Mutating a minibinder against a PAS domain-containing protein

The binder covers two adjoining surfaces of its target, a PAS domain-containing protein from unclassified Candidatus Riflebacteria. One is a largely hydrophobic sheet with charged residues and helices at its edges, and the other is the side of a long C-terminal helix. All structures and binding outcomes here are computed predictions, not assay results.

Target sequence: MNNSQLAALAGSMDLLKKIHETTQDVYWAIDKTGFFVFVSASVYQQRGYTPEEVMAMPALNSIYEADRSCAEEIFARGLAIIDKGLTRLPAGHVCLRQSHKNGGYVWTDVVSEFFFDEDREFMFVLGMSRNIDALVAAEQEIVRLREELQQKQI

Starting binder, a helical miniprotein of 93 residues: SSAFESMRQKLINEAKELIAETEEALENEDLSDEEREDLEDILEGLENTLEYLESPEAAKYALFEGGMSEAAKLTALSEFFEAREENPIYRNR

Backbone model:
Amino acid sequence: MNNSQLAALAGSMDLLKKIHETTQDVYWAIDKTGFFVFVSASVYQQRGYTPEEVMAMPALNSIYEADRSCAEEIFARGLAIIDKGLTRLPAGHVCLRQSHKNGGYVWTDVVSEFFFDEDREFMFVLGMSRNIDALVAAEQEIVRLREELQQKQI
Amino acid sequence: SSAFESMRQKLINEAKELIAETEEALENEDLSDEEREDLEDILEGLENTLEYLESPEAAKYALFEGGMSEAAKLTALSEFFEAREENPIYRNR
């Protein structure tokens, strides 16, 4: 990457930071032990937990109980590809419920990518989680209205 | 194209399809007053939902299309390393 490309990327990073600050996105990293090694402070506004609390539990405990088997399968599939020595992994993109400290949950859109060091050894999964409760509410409203429309056409 | 259709865009398309269906149903001149009012309420709900989905507020979700961009990855890494330098909770990790 040349200096012109680095300057353009830095400008893009500043814009993305401002957008992510307004959306309360949570940045995180999970290592091979299955624990968060980093969680951005925005997790408090999103899920009610402090970064310290989230980092003290297995990453799977951040997933709402009903969705944990799906999350386990996704993570296990990624690790299996790594165990075969492949470093070209598809980007992970999934919607999951994550636990809120108050006992409920938050719908999140989760994107992630595996990172490797210069010796091609797995380092961590880096990711972002975005609250999508409003989008899920819009989806539920569309479903409700579709069902009402179908009932009127009987 | 390699672009992944986002949840937002899927919902926009679905709302537009249902609006068209509801507008077609409203063309029936034999509807009772109650049937017409019900369809008009459905149409209004769909139009309000579509307005939200097309708003700047909802457009934020397009940022996740296709996974993490290089800029997003660099932002996340920058915050991670910055936090480790400035916040004691990360220094021993």
């Amino acid at each position: 990457m040349n200096n012109s490309q680095l300057a353009a990327l830095a400008g893009s990073m500043d814009l993305l930071k401002k957008i992510h600050e307004t959306t309360q996105d949570v940045y995180w990293a999970i290592d091979k032990t299955g624990f968060f090694v980093f969680v951005s402070a925005s997790v408090y506004q999103q899920r009610g937990y402090t970064p310290e609390e989230v980092m003290a539990m297995p990453a799977l405990n951040s997933i709402y109980e009903a969705d944990r088997s799906c999350a386990e399968e996704i993570f296990a599939r990624g690790l299996a590809i790594i165990d075969k020595g492949l470093t070209r992994l598809p980007a992970g993109h999934v919607c999951l419920r994550q636990s809120h400290k108050n006992g409920g949950y938050v719908w999140t859109d989760v994107v992630s990518e595996f990172f490797f060091d210069e010796d091609r050894e797995f380092m961590f999964v880096l990711g972002m989680s975005r609250n999508i409760d409003a989008l899920v509410a819009a989806e539920q409203e569309i479903v409700r209205l579709r069902e009402e429309l179908q009932q009127k056409q009987i | 194209s390699s672009a992944f259709e986002s949840m937002r865009q899927k919902l926009i398309n679905e709302a537009k399809e249902l609006i068209a269906e509801t507008e077609e149903a409203l063309e029936n001149e034999d509807l009772s007053d109650e049937e017409r009012e019900d369809l008009e309420d459905i149409l209004e709900g769909l139009e309000n939902t579509l307005e939200y989905l097309e708003s700047p507020e909802a457009a934020k979700y397009a940022l996740f299309e296709g996974g993490m961009s290089e800029a997003a990855k660099l932002t996340a890494l920058s915050e991670f390393f910055e936090a480790r330098e400035e916040n004691p909770i990360y220094r021993n990790r």

Every mutation is in the binder. Each mutant is compared with the parent sequence, meaning the best design so far, and its mutations are carried forward only if it does better.

The first mutation is Leu53Tyr, in the binder's second helix, where leucine rests against target Ala138. For binding to the target, it is predicted to be strongly detrimental. No reliable bound arrangement emerges, so there are no new contacts to inspect. A plausible reason is that tyrosine is too large to fit against the target helix.

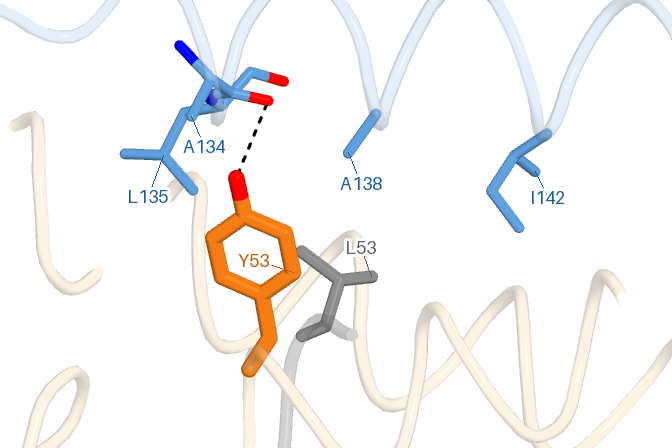
Leu53Tyr, with the old side chain in gray, the new one in orange, and target Ala134, Leu135, Ala138 and Ile142 in blue. Throughout, dashed lines are the polar contacts of just the one model drawn; the description keeps to bonds found in a majority of the models.

Ala3Met lengthens a first-helix residue that has no stable contact with the target. The predicted consequence is preserved binding. Methionine reaches target Cys95, and binder Ser78 meets target Met13, but these additions apparently count for little.

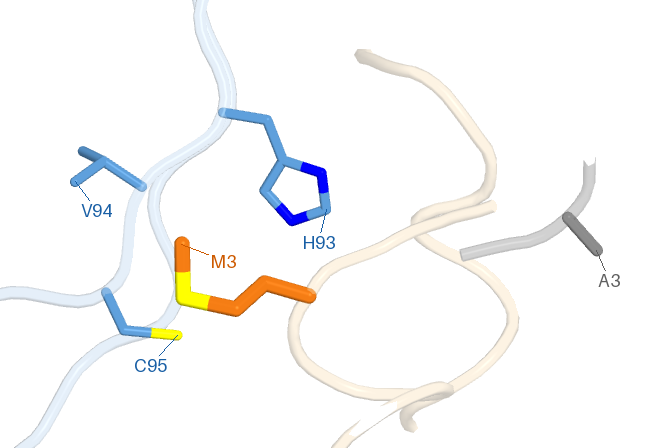
Ala3Met near target His93, Val94 and Cys95, with the old binder overlaid on the new pose.

Tyr52Phe/Glu79Met changes two helices at once. Binder Tyr52, in the second, touches target Ala134 and Ala138, while Glu79, in the fourth, lies against target Tyr27 and Phe38. The pair improves predicted affinity, and this mutant becomes the parent sequence. Both positions keep their partners, Met79 adds target His20, and binder Ala62 gains a backbone hydrogen bond to target Arg130. Shedding a hydroxyl and a charge probably suits these largely nonpolar patches, though neither mutation can be credited alone.

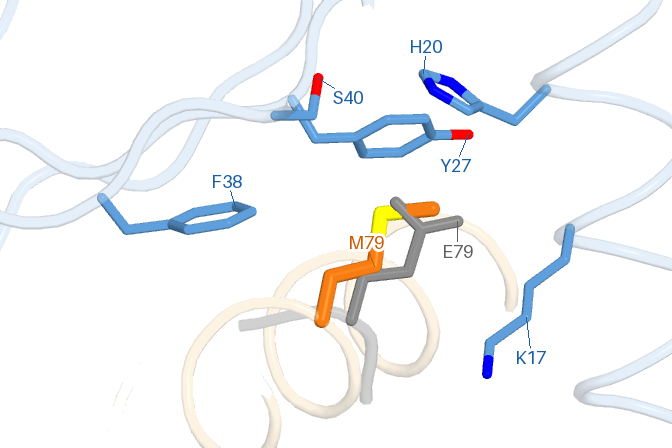
Glu79Met with target Lys17, His20, Tyr27 and Phe38.

Phe80Tyr adds a hydroxyl to a fourth-helix ring that sits among target Val37, Phe38 and Phe124. When it is introduced, the modelled complex is about as tight as before. Tyrosine loses Val37 but keeps both aromatic partners, which may be enough.

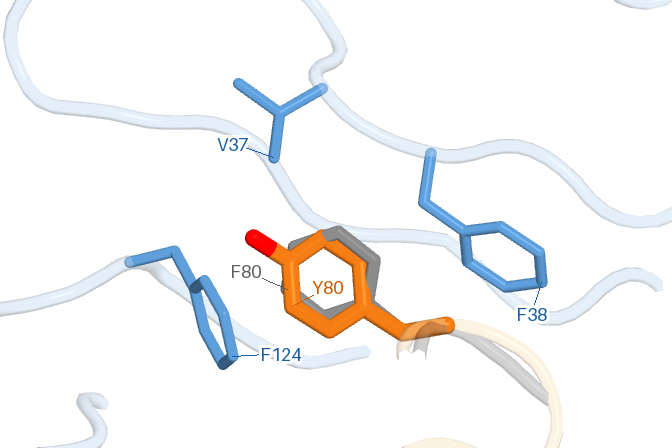
Phe80Tyr with target Val37, Phe38 and Phe124.

Leu53Phe returns to the leucine facing target Ala138. For binding, the mutation is predicted to be detrimental. The ring additionally reaches target Leu135 and Ile142, but binder Met7 loses target Glu139 and binder Leu11 loses target Leu135. Together with the tyrosine result, this suggests that an aromatic ring here crowds its neighbours.

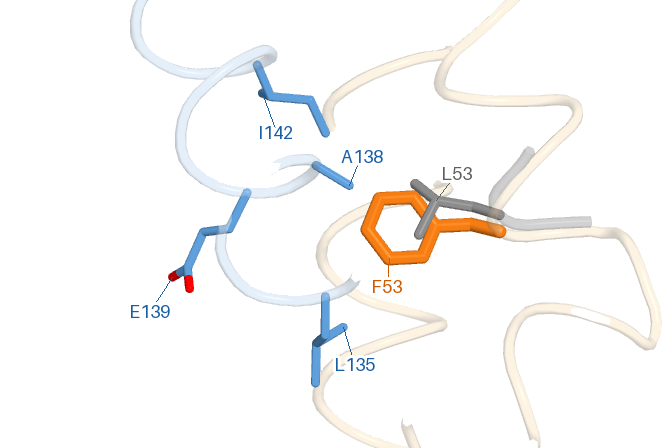
Leu53Phe with target Leu135, Ala138, Glu139 and Ile142.

Leu11Ile/Ala15Met alters the first helix, where Leu11 contacts target Leu135, Glu139 and Ile142, and Ala15 only grazes that isoleucine. The computed consequence is greatly weakened binding. The binder can no longer be placed with confidence. Isoleucine's branching near the backbone or methionine's bulk could spoil the fit, but their effects cannot be separated.

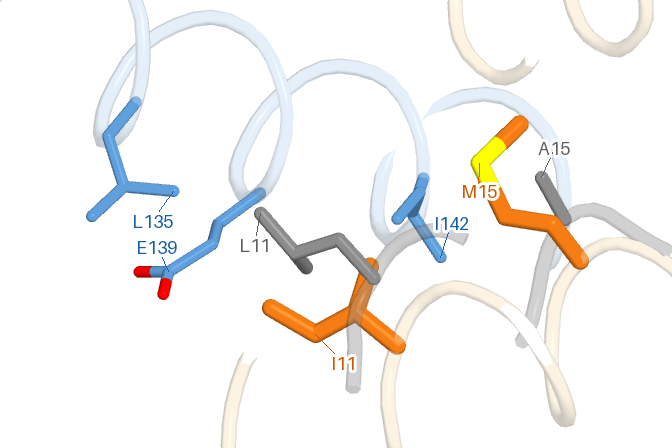
Leu11Ile/Ala15Met with target Leu135, Glu139 and Ile142.

Tyr90Val shrinks a fifth-helix residue that touches target Val37, Phe38 and Met55 and hydrogen bonds to the backbone of target Val39. It leaves predicted affinity essentially as is. Valine retains only Met55, so the ring and its hydrogen bond seem less important than they look.

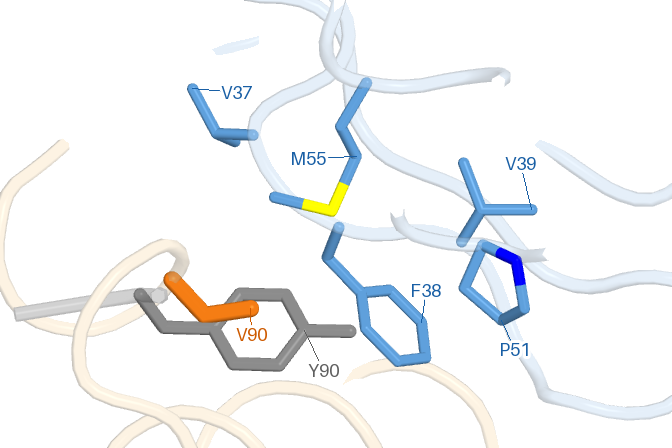
Tyr90Val with target Val37, Phe38, Val39 and Met55.

Leu46Tyr/Phe52Ile changes two second-helix residues, the first touching target Leu145 and the second target Ala134 and Ala138. With both introduced, the complex is predicted to be far weaker, and no dependable pose is found. Tyrosine may be too bulky between the helices, although losing the ring at binder position 52 could also be responsible.

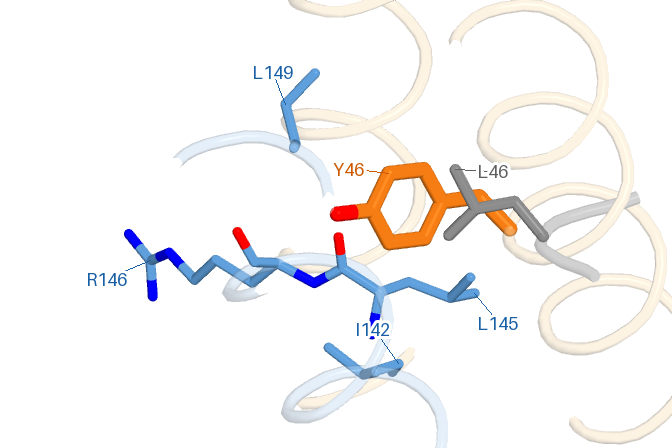
Leu46Tyr with target Ile142, Leu145, Arg146 and Leu149.

Ala76Phe enlarges a fourth-helix residue facing target Tyr27 and Leu126. For predicted binding, it is neutral. The ring keeps both partners and adds target Trp28 and Phe38, while binder Thr75 loses target Tyr27 and binder Met79 loses target His20. There appears to be room here, with gains and losses perhaps cancelling.

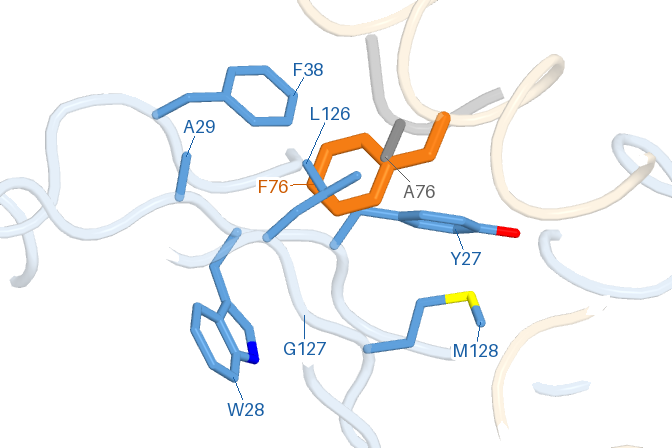
Ala76Phe with target Tyr27, Trp28, Phe38 and Leu126.

Ala83Gln/Tyr90Phe replaces a fourth-helix alanine beside target Phe38 and the tyrosine that bonds to target Val39 and touches Val37, Phe38 and Met55. The expected consequence is preserved binding. Gln83 still meets target Phe38, while Phe90 keeps only target Met55. Again, the tyrosine's hydrogen bond looks dispensable.

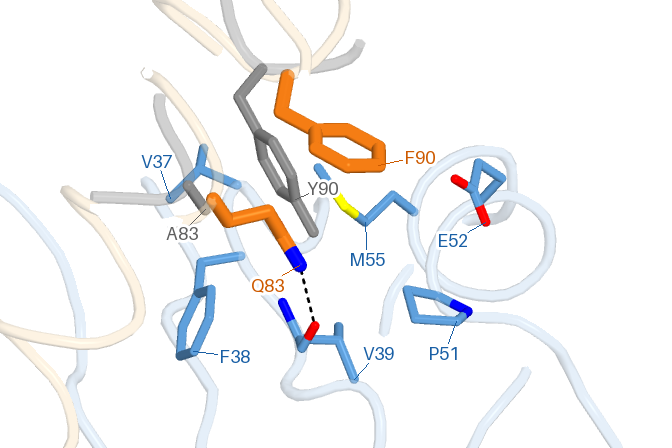
Ala83Gln/Tyr90Phe with target Val37, Phe38, Val39, Glu52 and Met55.

Ala76Asp puts a negative charge where alanine meets target Tyr27 and Leu126. It weakens predicted affinity. Aspartate finds no lasting partner, the binder shifts, and the backbone hydrogen bond from binder Ala62 to target Arg130 disappears. Since the larger phenylalanine is tolerated, the likely problem is the cost of burying a charge.

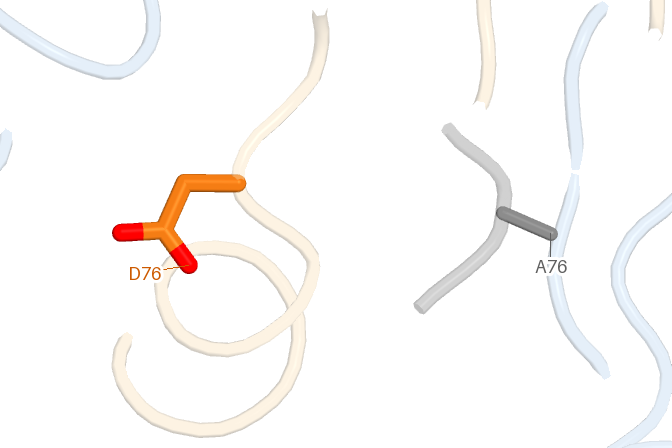
Ala76Asp, with the old binder overlaid on the new pose and no target residue near enough to draw.

Glu21Val replaces a first-helix glutamate that just brushes target Leu149. When it is introduced, the modelled complex is about equally tight. Valine contacts target Ile154, the last residue of the chain, which is probably too peripheral to add much.

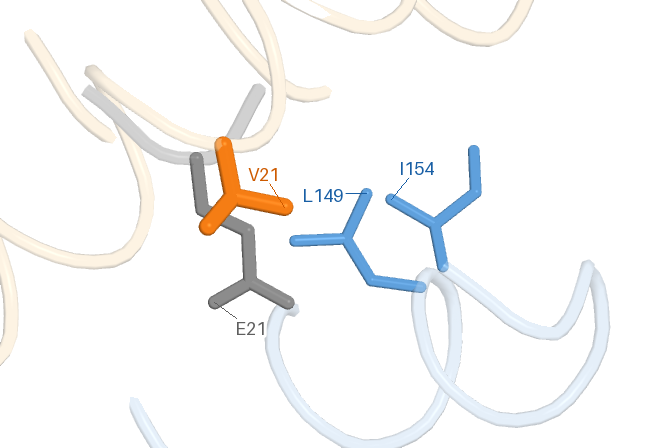
Glu21Val with target Leu149 and Ile154.

Ala3Met is now made in the parent sequence carrying Tyr52Phe/Glu79Met, where the alanine still lacks a stable target contact. For binding, it is predicted to be beneficial, and this mutant becomes the parent sequence. Methionine makes no stable contact either, but binder Tyr61, Leu63 and Phe64 gain target Asn131, Leu135 and Ser129, respectively. The effect may be indirect, and the contacts do not explain why it differs between the two backgrounds.

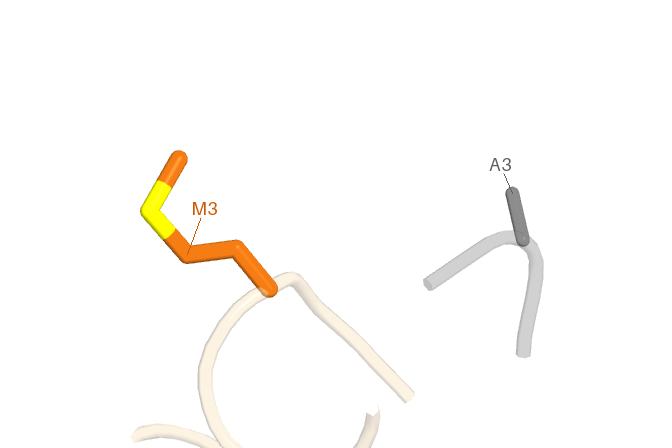
Ala3Met, with the old binder overlaid on the new pose and no target residue within drawing range.

Ser6Ala removes a hydroxyl from a first-helix residue with no regular target partner. The predicted consequence is weakened binding. Alanine has no partner either, while binder Met7 loses target Glu139 and binder Thr75 loses target His20. How the mutation would cause these losses is unclear.

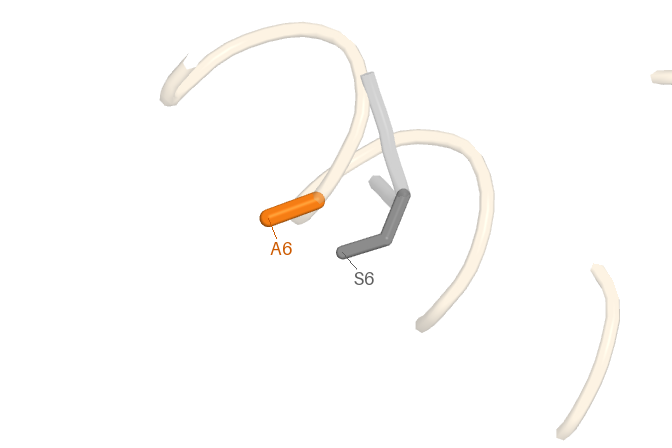
Ser6Ala, with no target residue near enough to draw.

Ser6Ala/Phe80Met combines that change at the noncontacting serine with replacement of the ring touching target Val37, Phe38 and Phe124. The pair lowers computed affinity. Met80 keeps the two target phenylalanines but loses Val37, and binder Tyr61, Leu63 and Phe64 lose some of their packing. Ser6Ala is the likelier cause, given its result alone.

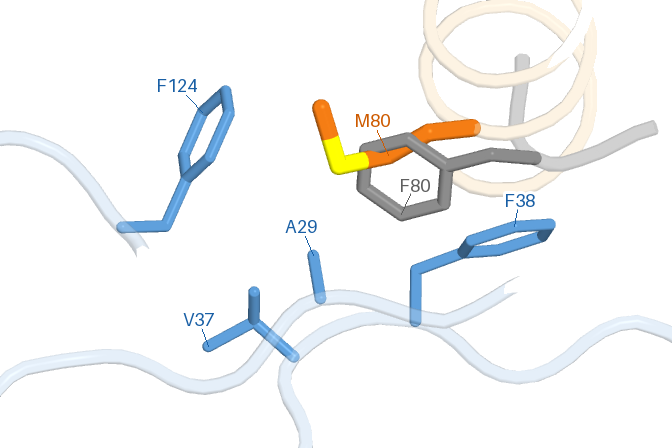
Phe80Met from the double mutant, with target Ala29, Val37, Phe38 and Phe124.

Phe80Met alone replaces the same ring against target Val37, Phe38 and Phe124, leaving binder Ser6 intact. With this mutation, the predicted strength of the complex is little different. Methionine again holds both target phenylalanines, so a flexible hydrophobic chain seems adequate. This points to Ser6Ala as the liability in the preceding pair.

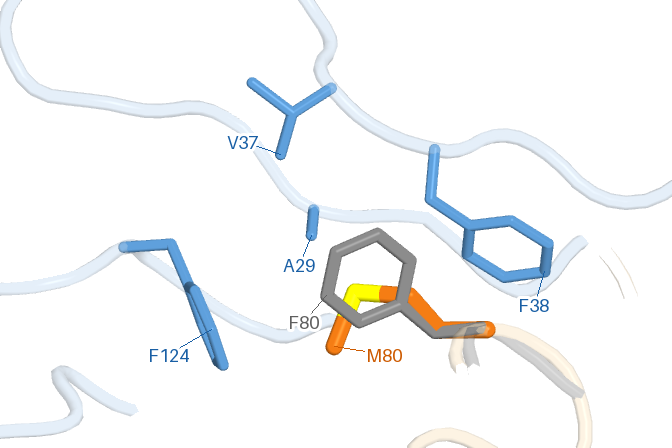
Phe80Met alone, with target Ala29, Val37, Phe38 and Phe124.

Ser2Pro/Ser6Ala changes two serines near the binder's N-terminus, neither in stable contact with the target. For binding, the pair is predicted to be detrimental. Neither new residue engages the target, and binder Leu11, Tyr61 and Thr75 lose target Leu135, Asn131 and His20, respectively. Ser6Ala could account for the outcome, leaving proline's own effect unknown.

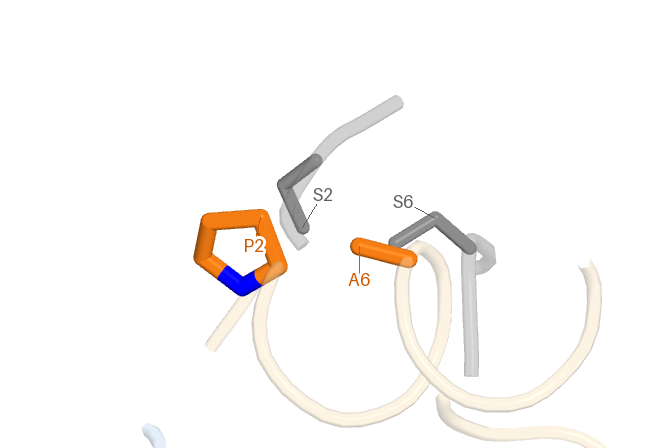
Ser2Pro/Ser6Ala, with the old binder overlaid on the new pose and no target residue close enough to show.

Met68Arg alters a loop residue that lies across target Val111, Ser112, Leu126 and Gly127 on the sheet. The computed consequence is weakened binding. Arginine forms a salt bridge with target Asp109 and a hydrogen bond to target His93, but it keeps only Val111 of the old partners and approaches the positively charged target Arg130. Binder Ala62 also loses its hydrogen bond to that residue. Charge repulsion and lost packing probably outweigh the new polar bonds.

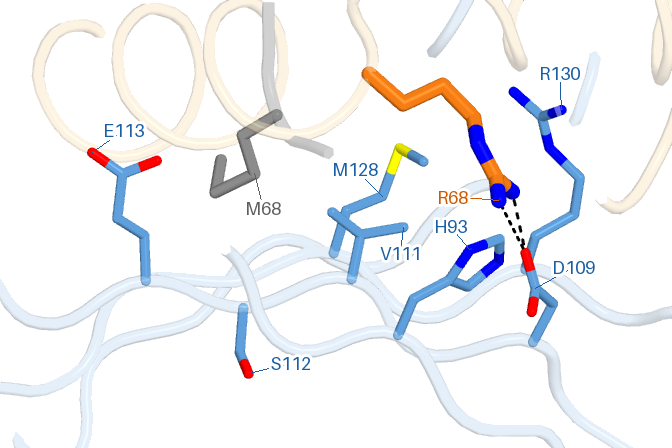
Met68Arg with target His93, Asp109, Val111, Met128 and Arg130.

The best design overall carries Ala3Met/Tyr52Phe/Glu79Met. It is predicted to bind better than the starting design, and its interface is modelled with confidence.

Final sequence: SSMFESMRQKLINEAKELIAETEEALENEDLSDEEREDLEDILEGLENTLEFLESPEAAKYALFEGGMSEAAKLTALSMFFEAREENPIYRNR

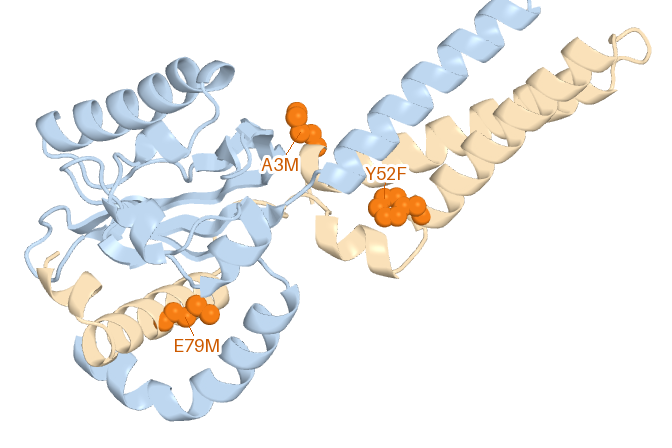
The whole final complex, with the target in pale blue, the binder in pale orange, and the side chains of Ala3Met/Tyr52Phe/Glu79Met as orange spheres.

Along the target's long helix, from Ala134 to Leu149, the predictions favor closely fitting, mostly aliphatic side chains, supplied by binder Met7, Leu11, Ile42, Leu46, Thr49 and Leu53, with Phe52 alongside. On the sheet, they favor keeping binder Met68 and uncharged, largely hydrophobic residues at positions 76, 79 and 80, although the evidence for Met79 is shared with Phe52. Binder Phe64 and Leu77 also cover the sheet, and binder Asp38 and Lys73 form salt bridges with target Lys152 and Glu113, but no mutant tests these.

Binder position 76 accepts alanine or phenylalanine, position 80 phenylalanine, tyrosine or methionine, and position 90 tyrosine, phenylalanine or valine. Away from direct contact, the predictions favor Ser6 and, in this background, Met3. They disfavor aromatic rings at position 53, aspartate at 76, arginine at 68, and the pairs Leu11Ile/Ala15Met and Leu46Tyr/Phe52Ile. The pattern suggests avoiding extra bulk against the long helix and new charges on the hydrophobic part of the sheet, even where they bring new contacts.